Much of this site on a Pseudomonas Tsi6 domain-containing protein is nonpolar helix surface, with charged and polar groups interspersed. A binder must cover the greasy parts without leaving polar atoms stripped of water and unpartnered. Ours is a nanobody, numbered sequentially along its chain, as is the target. Nothing here has been made or assayed: structures and binding outcomes alike are computed.

Target sequence: MITIRSTQMDALQRERYLKYARRLVPEVQNSCSVMVQAETENTLLEKILLNLQQAEQYGLFEDRHTKVFVECCFLLGADFHLQPDINKVLNSEGLTADMKVFQMLKKIDASFI

Starting nanobody: QVQLVESGGGLVQPGGSLRLSCAASGFTSVIISMGWYRQAPGKQRELVARFIRWGLTNYADSVKGRFTISGDNAKNTVYLQMNSLKPEDTAVYYCNARAVTSPGSPELYDYWGQGTQVTVSS

In silico complex, binder last:
Amino acid sequence: MITIRSTQMDALQRERYLKYARRLVPEVQNSCSVMVQAETENTLLEKILLNLQQAEQYGLFEDRHTKVFVECCFLLGADFHLQPDINKVLNSEGLTADMKVFQMLKKIDASFI
Amino acid sequence: QVQLVESGGGLVQPGGSLRLSCAASGFTSVIISMGWYRQAPGKQRELVARFIRWGLTNYADSVKGRFTISGDNAKNTVYLQMNSLKPEDTAVYYCNARAVTSPGSPELYDYWGQGTQVTVSS
Repeated sequence: MITIRSTQMDALQRERYLKYARRLVPEVQNSCSVMVQAETENTLLEKILLNLQQAEQYGLFEDRHTKVFVECCFLLGADFHLQPDINKVLNSEGLTADMKVFQMLKKIDASFI
Repeated sequence: QVQLVESGGGLVQPGGSLRLSCAASGFTSVIISMGWYRQAPGKQRELVARFIRWGLTNYADSVKGRFTISGDNAKNTVYLQMNSLKPEDTAVYYCNARAVTSPGSPELYDYWGQGTQVTVSS
């Protein structure tokens, strides 16, 4: 019965991951408003899941970091993180998650001015 | 019809304080940041302070430690608390908002207020 227990643990982990992504749907609908108004809840969920997977590849796991990353994807475009200056920050092995988000936001701010 | 309305300017003695407010209305877009610029007679408009959603702030070196910007994303409002005012701070202060529009193909737009006069003199 080890196989049955391993499968139940995988399903529980997957369900917790999806539960987190589902909580972000209404938060994104509120914070990104008009930018996502044409999206269904299902299409938002799918996009949020992809954005979360990308954030994890950059070492961003905590809610306060991943929410910012997800919102940037909807506000600035899904590929915002591929801009050279931003991508270099996100791939830095010498920066904490806090510093990655802080430096990312500074680069975004500089692009407006 | 987007509008940025500044308030709180006026005449104050050196060392005094003023609090500027800027309220944005009529937006059908998402505001990314709001801020204050100033322009003295014969000079170019310069950045004073910006408030970026998610809590990031940016200040000109000349105002660090004296001015504080704060914002409320839910109300599309930004405030500038100006303390220890100097004659060099005399200028017209302009509110700015930067917003994104066009879902799927984001476009960035700048919006400007009409300005509010701040005069620091004996």

Each variant is compared with the parent sequence, the best design up to that point. Residues belong to the binder unless marked as the target's.

## Variant 1

Problem: Is the P106D version, altered in CDR3, a better binder than the parent sequence?

Solution: No, it is predicted to be poorer. Proline packs against target M35, whereas aspartate hydrogen-bonds to target Q83. The polar bond apparently cannot repay the lost nonpolar contact.

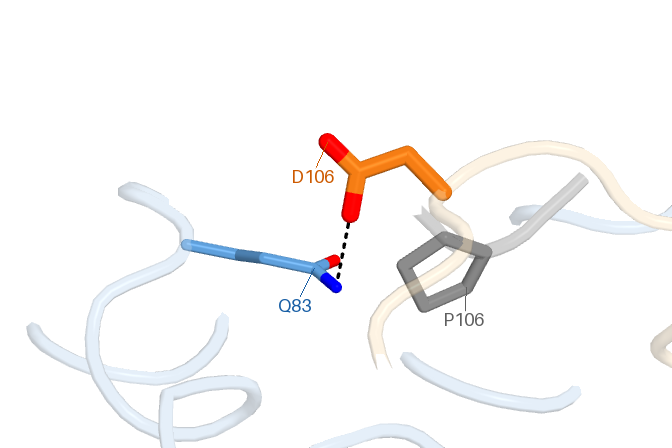
P106D near target Q83, the old binder overlaid on the new pose, with the old side chain gray, the new orange and target residues blue. The close-ups each come from a single predicted structure, whose polar contacts are dashed; a bond that most other predictions lack is treated as absent in the text.

## Variant 2

Problem: Is binding preserved with R53S in CDR2?

Solution: No, predicted binding is greatly reduced. Arginine hydrogen-bonds to the backbone of target S31 and lies against target L75. Serine is probably too short for either job, and the variant cannot be placed reliably.

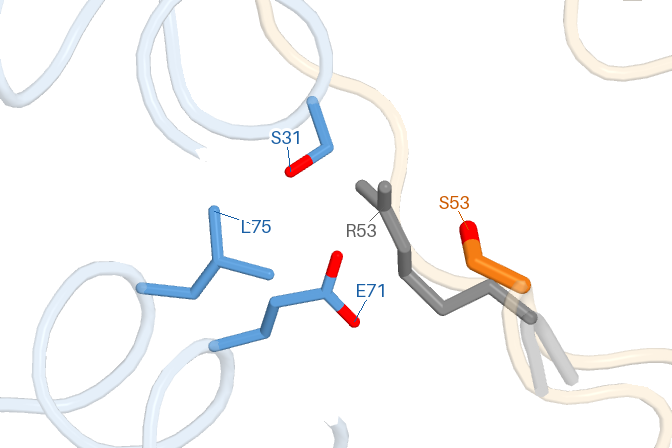
R53S with target S31, E71 and L75.

## Variant 3

Problem: Do W54F in CDR2 and P106S in CDR3 enhance binding?

Solution: No, computed binding is sharply diminished. Tryptophan nestles among target V68, E71, C72, L75 and L105, hydrogen-bonding to E71. Phenylalanine lacks that donor, and serine replaces the proline touching target M35. No dependable binding position emerges, and either mutation could be responsible.

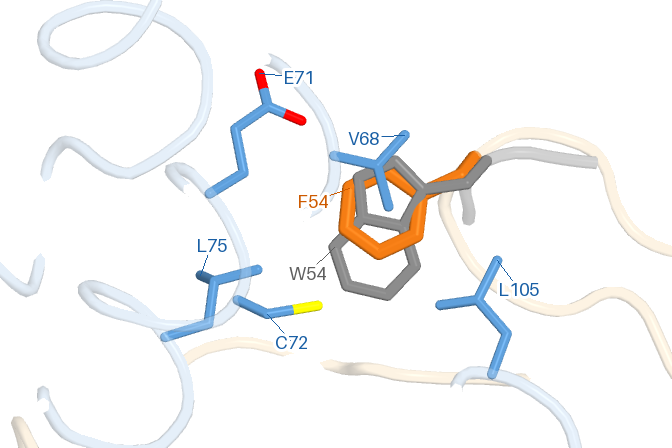
W54F with target V68, E71, C72, L75 and L105.

## Variant 4

Problem: Is the N58K variant, altered in CDR2, predicted to bind more strongly?

Solution: Yes, it appears stronger and becomes the parent sequence. Asparagine only grazes target D109. Lysine packs against target F112 and hydrogen-bonds to the backbone of target S111 and I113, plausibly because its long chain carries a donor within reach.

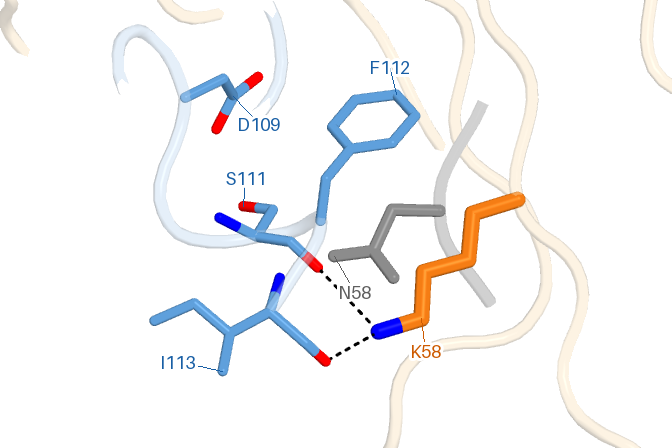
N58K with target D109, S111, F112 and I113.

## Variant 5

Problem: If built, would a variant with S29K in CDR1 and S102N in CDR3 beat the parent?

Solution: Probably not; they are predicted to be even. Before and after, position 29 merely brushes target V34 and position 102 target M35. Such edge positions plausibly leave polar side chains in water. The parent stays.

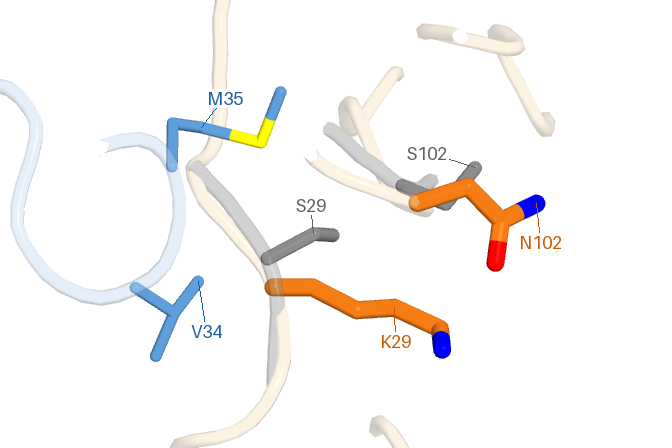
S29K and S102N with target V34 and M35.

## Variant 6

Problem: Do S29D in CDR1 and L108G in CDR3 make a better binder?

Solution: No, a far poorer one is predicted. Position 29 still skims target V34. Glycine gives up leucine's faint contact with target L76 and I108, and the S33 and R50 hydrogen bonds to target D109 and S111 disappear. A loosened CDR3 or the new negative charge could be to blame.

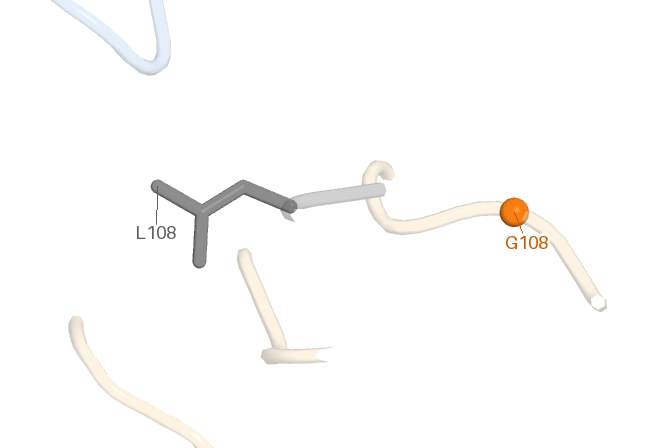
L108G, with the old binder overlaid on the new pose and no target residue near enough to draw.

## Variant 7

Problem: Is binding preserved with T101S in CDR3?

Solution: Yes, it is essentially preserved in the prediction. Neither residue keeps steady contact with the target, so threonine's methyl group seems dispensable. The parent is retained.

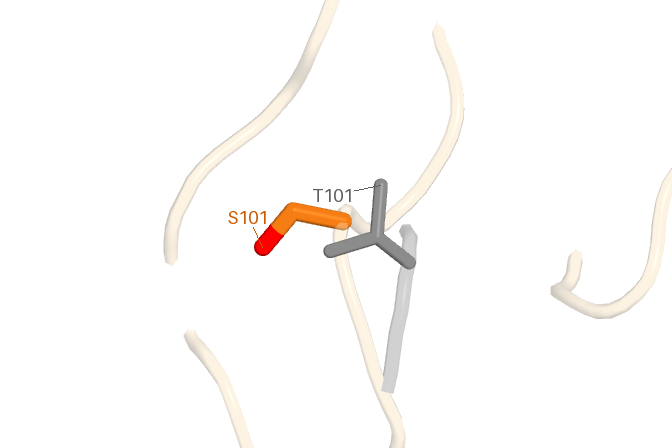
T101S, with no target residue near enough to draw.

## Variant 8

Problem: Do R98W and L108I, both in CDR3, enhance binding?

Solution: No, modelled binding is essentially unaltered. Position 98 swaps a salt bridge with target D109 for packing against target F112, while position 108 stays marginal. The gain and loss may cancel. Neither mutation is kept.

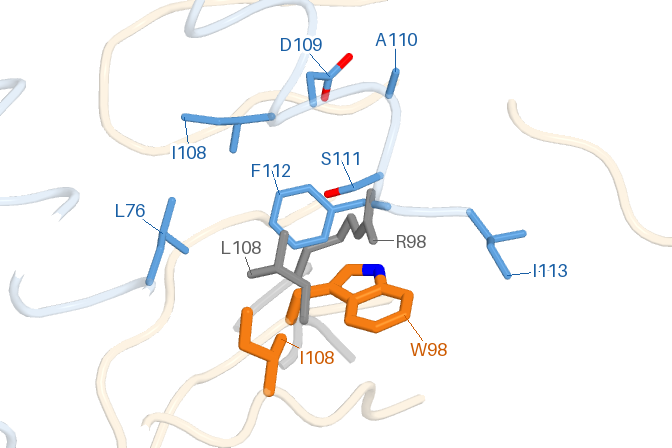
R98W and L108I with target L76, D109, F112 and neighbors.

## Variant 9

Problem: Is the variant with R98G and L108R in CDR3 predicted to bind more strongly?

Solution: Yes, it appears stronger, and both mutations are carried forward. Glycine forfeits the salt bridge with target D109, but R108 hydrogen-bonds to target S111 and packs against it and target F112. Framework Y37 also bonds to the backbone of target I113. Glycine may make room for arginine, though neither mutation is tried alone.

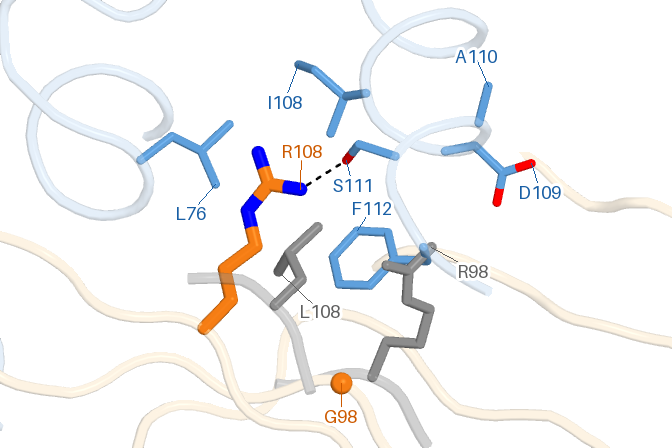
L108R and R98G with target D109, S111, F112 and neighbors.

## Variant 10

Problem: Would S29Q in CDR1 with T101S in CDR3 beat the parent, if built?

Solution: Most likely yes, by the prediction, and this becomes the parent sequence. The positions only graze target V34 and M35, respectively, before and after, so contacts do not explain the gain. T101S alone looks neutral in variant 7, hinting at glutamine, but that comparison uses a different parent.

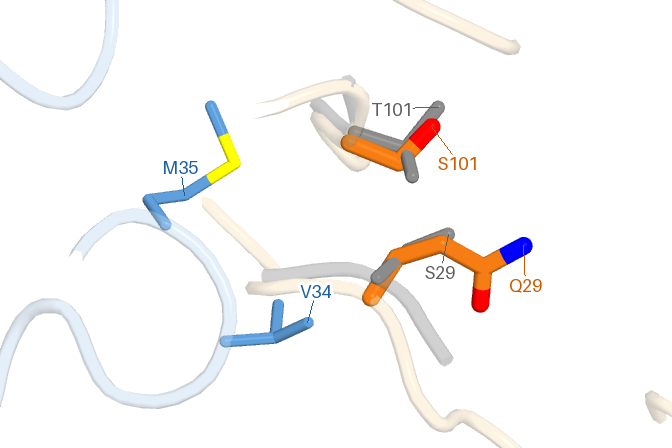
S29Q and T101S with target V34 and M35.

## Variant 11

Problem: Is the S102P version, altered in CDR3, the better binder?

Solution: No, it is computed to be poorer. Both residues just brush target M35, but V30 shifts from target C32 and L75 toward V34 and M35, and S33 leaves target F112. Proline's rigid backbone may displace the neighboring CDR1.

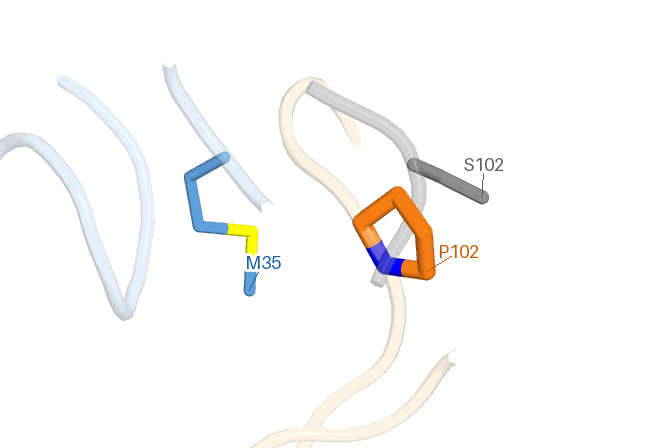
S102P with target M35.

## Variant 12

Problem: Is binding preserved with S102P and D110S, both in CDR3?

Solution: No, predicted binding is reduced. Proline now packs against target V34 and M35, but V30 again leaves target C32. Position 110 trades packing on target I113 for a glancing touch of target F112, and Y37 also loses I113. These losses seem to outweigh proline's contacts.

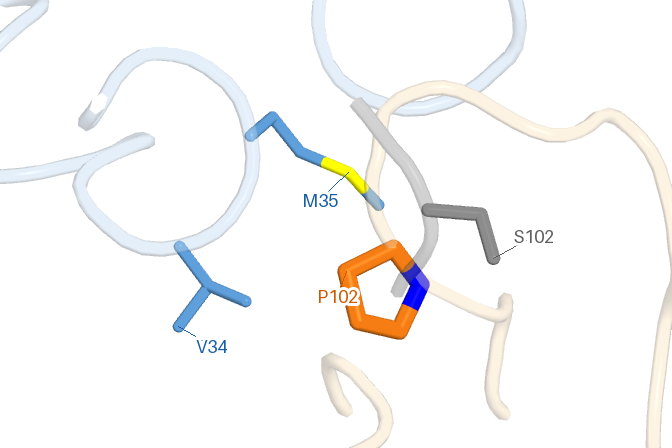
S102P with target V34 and M35.

## Variant 13

Problem: Do V100G and P106D in CDR3 enhance binding?

Solution: No, expected binding is greatly diminished. Valine covers target M35 and L75, and proline covers these plus target L76 and G77. Glycine scarcely reaches L75, and aspartate holds no steady contact. Uncovering this nonpolar patch is the likely cost, despite a new backbone hydrogen bond from S101 to target L75.

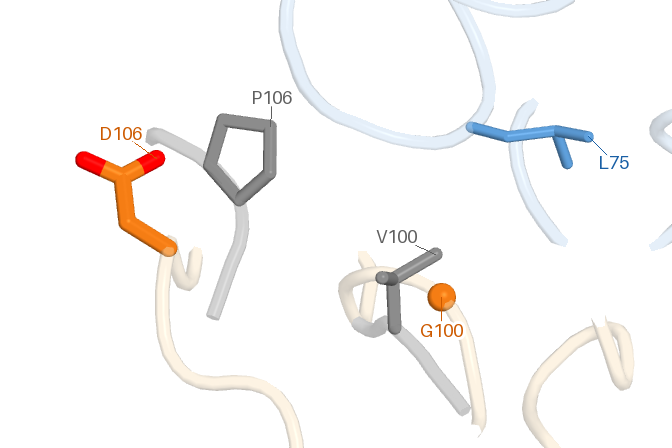
P106D and V100G near target L75, with the old binder overlaid on the new pose.

## Variant 14

Problem: Is the variant with T28N in CDR1 and S102P in CDR3 predicted to bind more strongly?

Solution: No, it appears weaker. Position 28 skims target V34 either way. Proline again packs against target V34 and M35, while V30 loses target C32 and S33 loses target F112. Since S102P also does worse alone, it is the likelier cause.

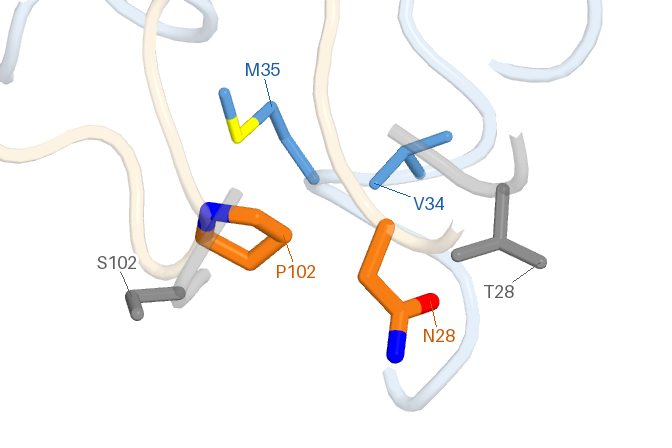
S102P and T28N with target V34 and M35.

## Variant 15

Problem: If built, would T28N in CDR1 with K58I in CDR2 beat the parent?

Solution: Probably not; the prediction has them even, so the parent stays. Position 28 remains peripheral. By now K58 only grazes target D109, and isoleucine likewise brushes target K106 and D109. Lysine may matter less now that R108 engages target S111 and F112.

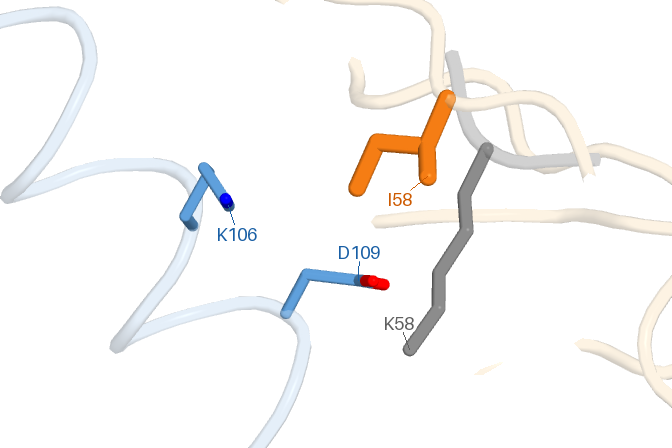
K58I with target K106 and D109.

## Variant 16

Problem: Do T28N in CDR1 and D110S in CDR3 give a better binder?

Solution: No, the two designs are predicted to be on par. Position 28 still skims target V34. Position 110 exchanges packing against target I113 for a hydrogen bond to the backbone of target F112. Neither mutation is adopted.

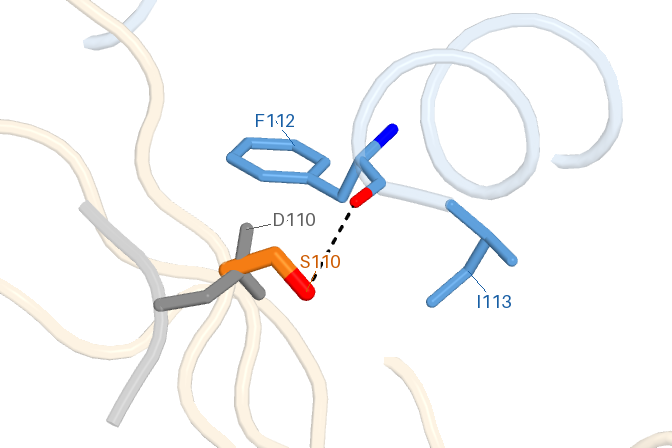
D110S with target F112 and I113.

## Variant 17

Problem: Is binding preserved with D110S alone in CDR3?

Solution: No, computed binding is reduced. Serine again gives up target I113 to bond with the backbone of target F112, while R50 loses its bond to the backbone of target D109. Variant 16 shows these same changes, so they do not explain why it fares better.

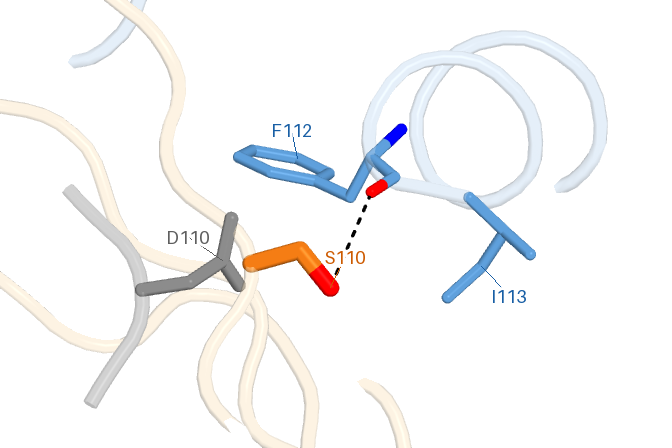
D110S with target F112 and I113.

## The resulting design

Variant 10 is the best overall. It carries S29Q, N58K, R98G, T101S and L108R, and is predicted to bind far better than the start, with a confidently modelled interface.

Final nanobody: QVQLVESGGGLVQPGGSLRLSCAASGFTQVIISMGWYRQAPGKQRELVARFIRWGLTKYADSVKGRFTISGDNAKNTVYLQMNSLKPEDTAVYYCNAGAVSSPGSPERYDYWGQGTQVTVSS

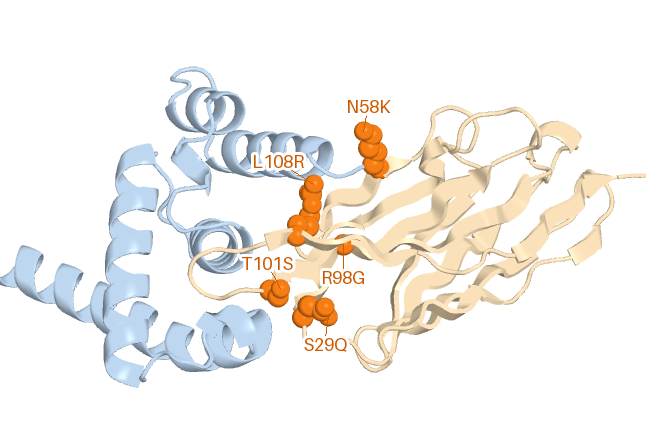
The final complex, target pale blue and binder pale orange, with side chains that differ from the start as orange spheres.

## What this target wants

The predictions favor nonpolar cover for the target's helices: V30 on target C32 and L75, V100 and P106 on target M35 and L75, and L56 on target F102 and L105. They favor a long donor at 53, reaching the backbone of target S31, and keeping W54, a large ring that also bonds to target E71, although its replacement is never tried alone.

At the target's C-terminal end, they favor long, positive side chains that both pack and donate hydrogen bonds: R50 at target D109, and R108, paired with G98, at target S111 and F112. Lysine at 58 helps on arrival but later seems replaceable. I32 adds cover for target F112, and Y37, D110 and W112 surround target I113.

The predictions disfavor serine at 53, aspartate at 106, proline at 102 and, less consistently, serine at 110. The pairs W54F with P106S, S29D with L108G, and V100G with P106D fare especially badly. An extra contact is no guarantee of better predicted binding when established packing is lost.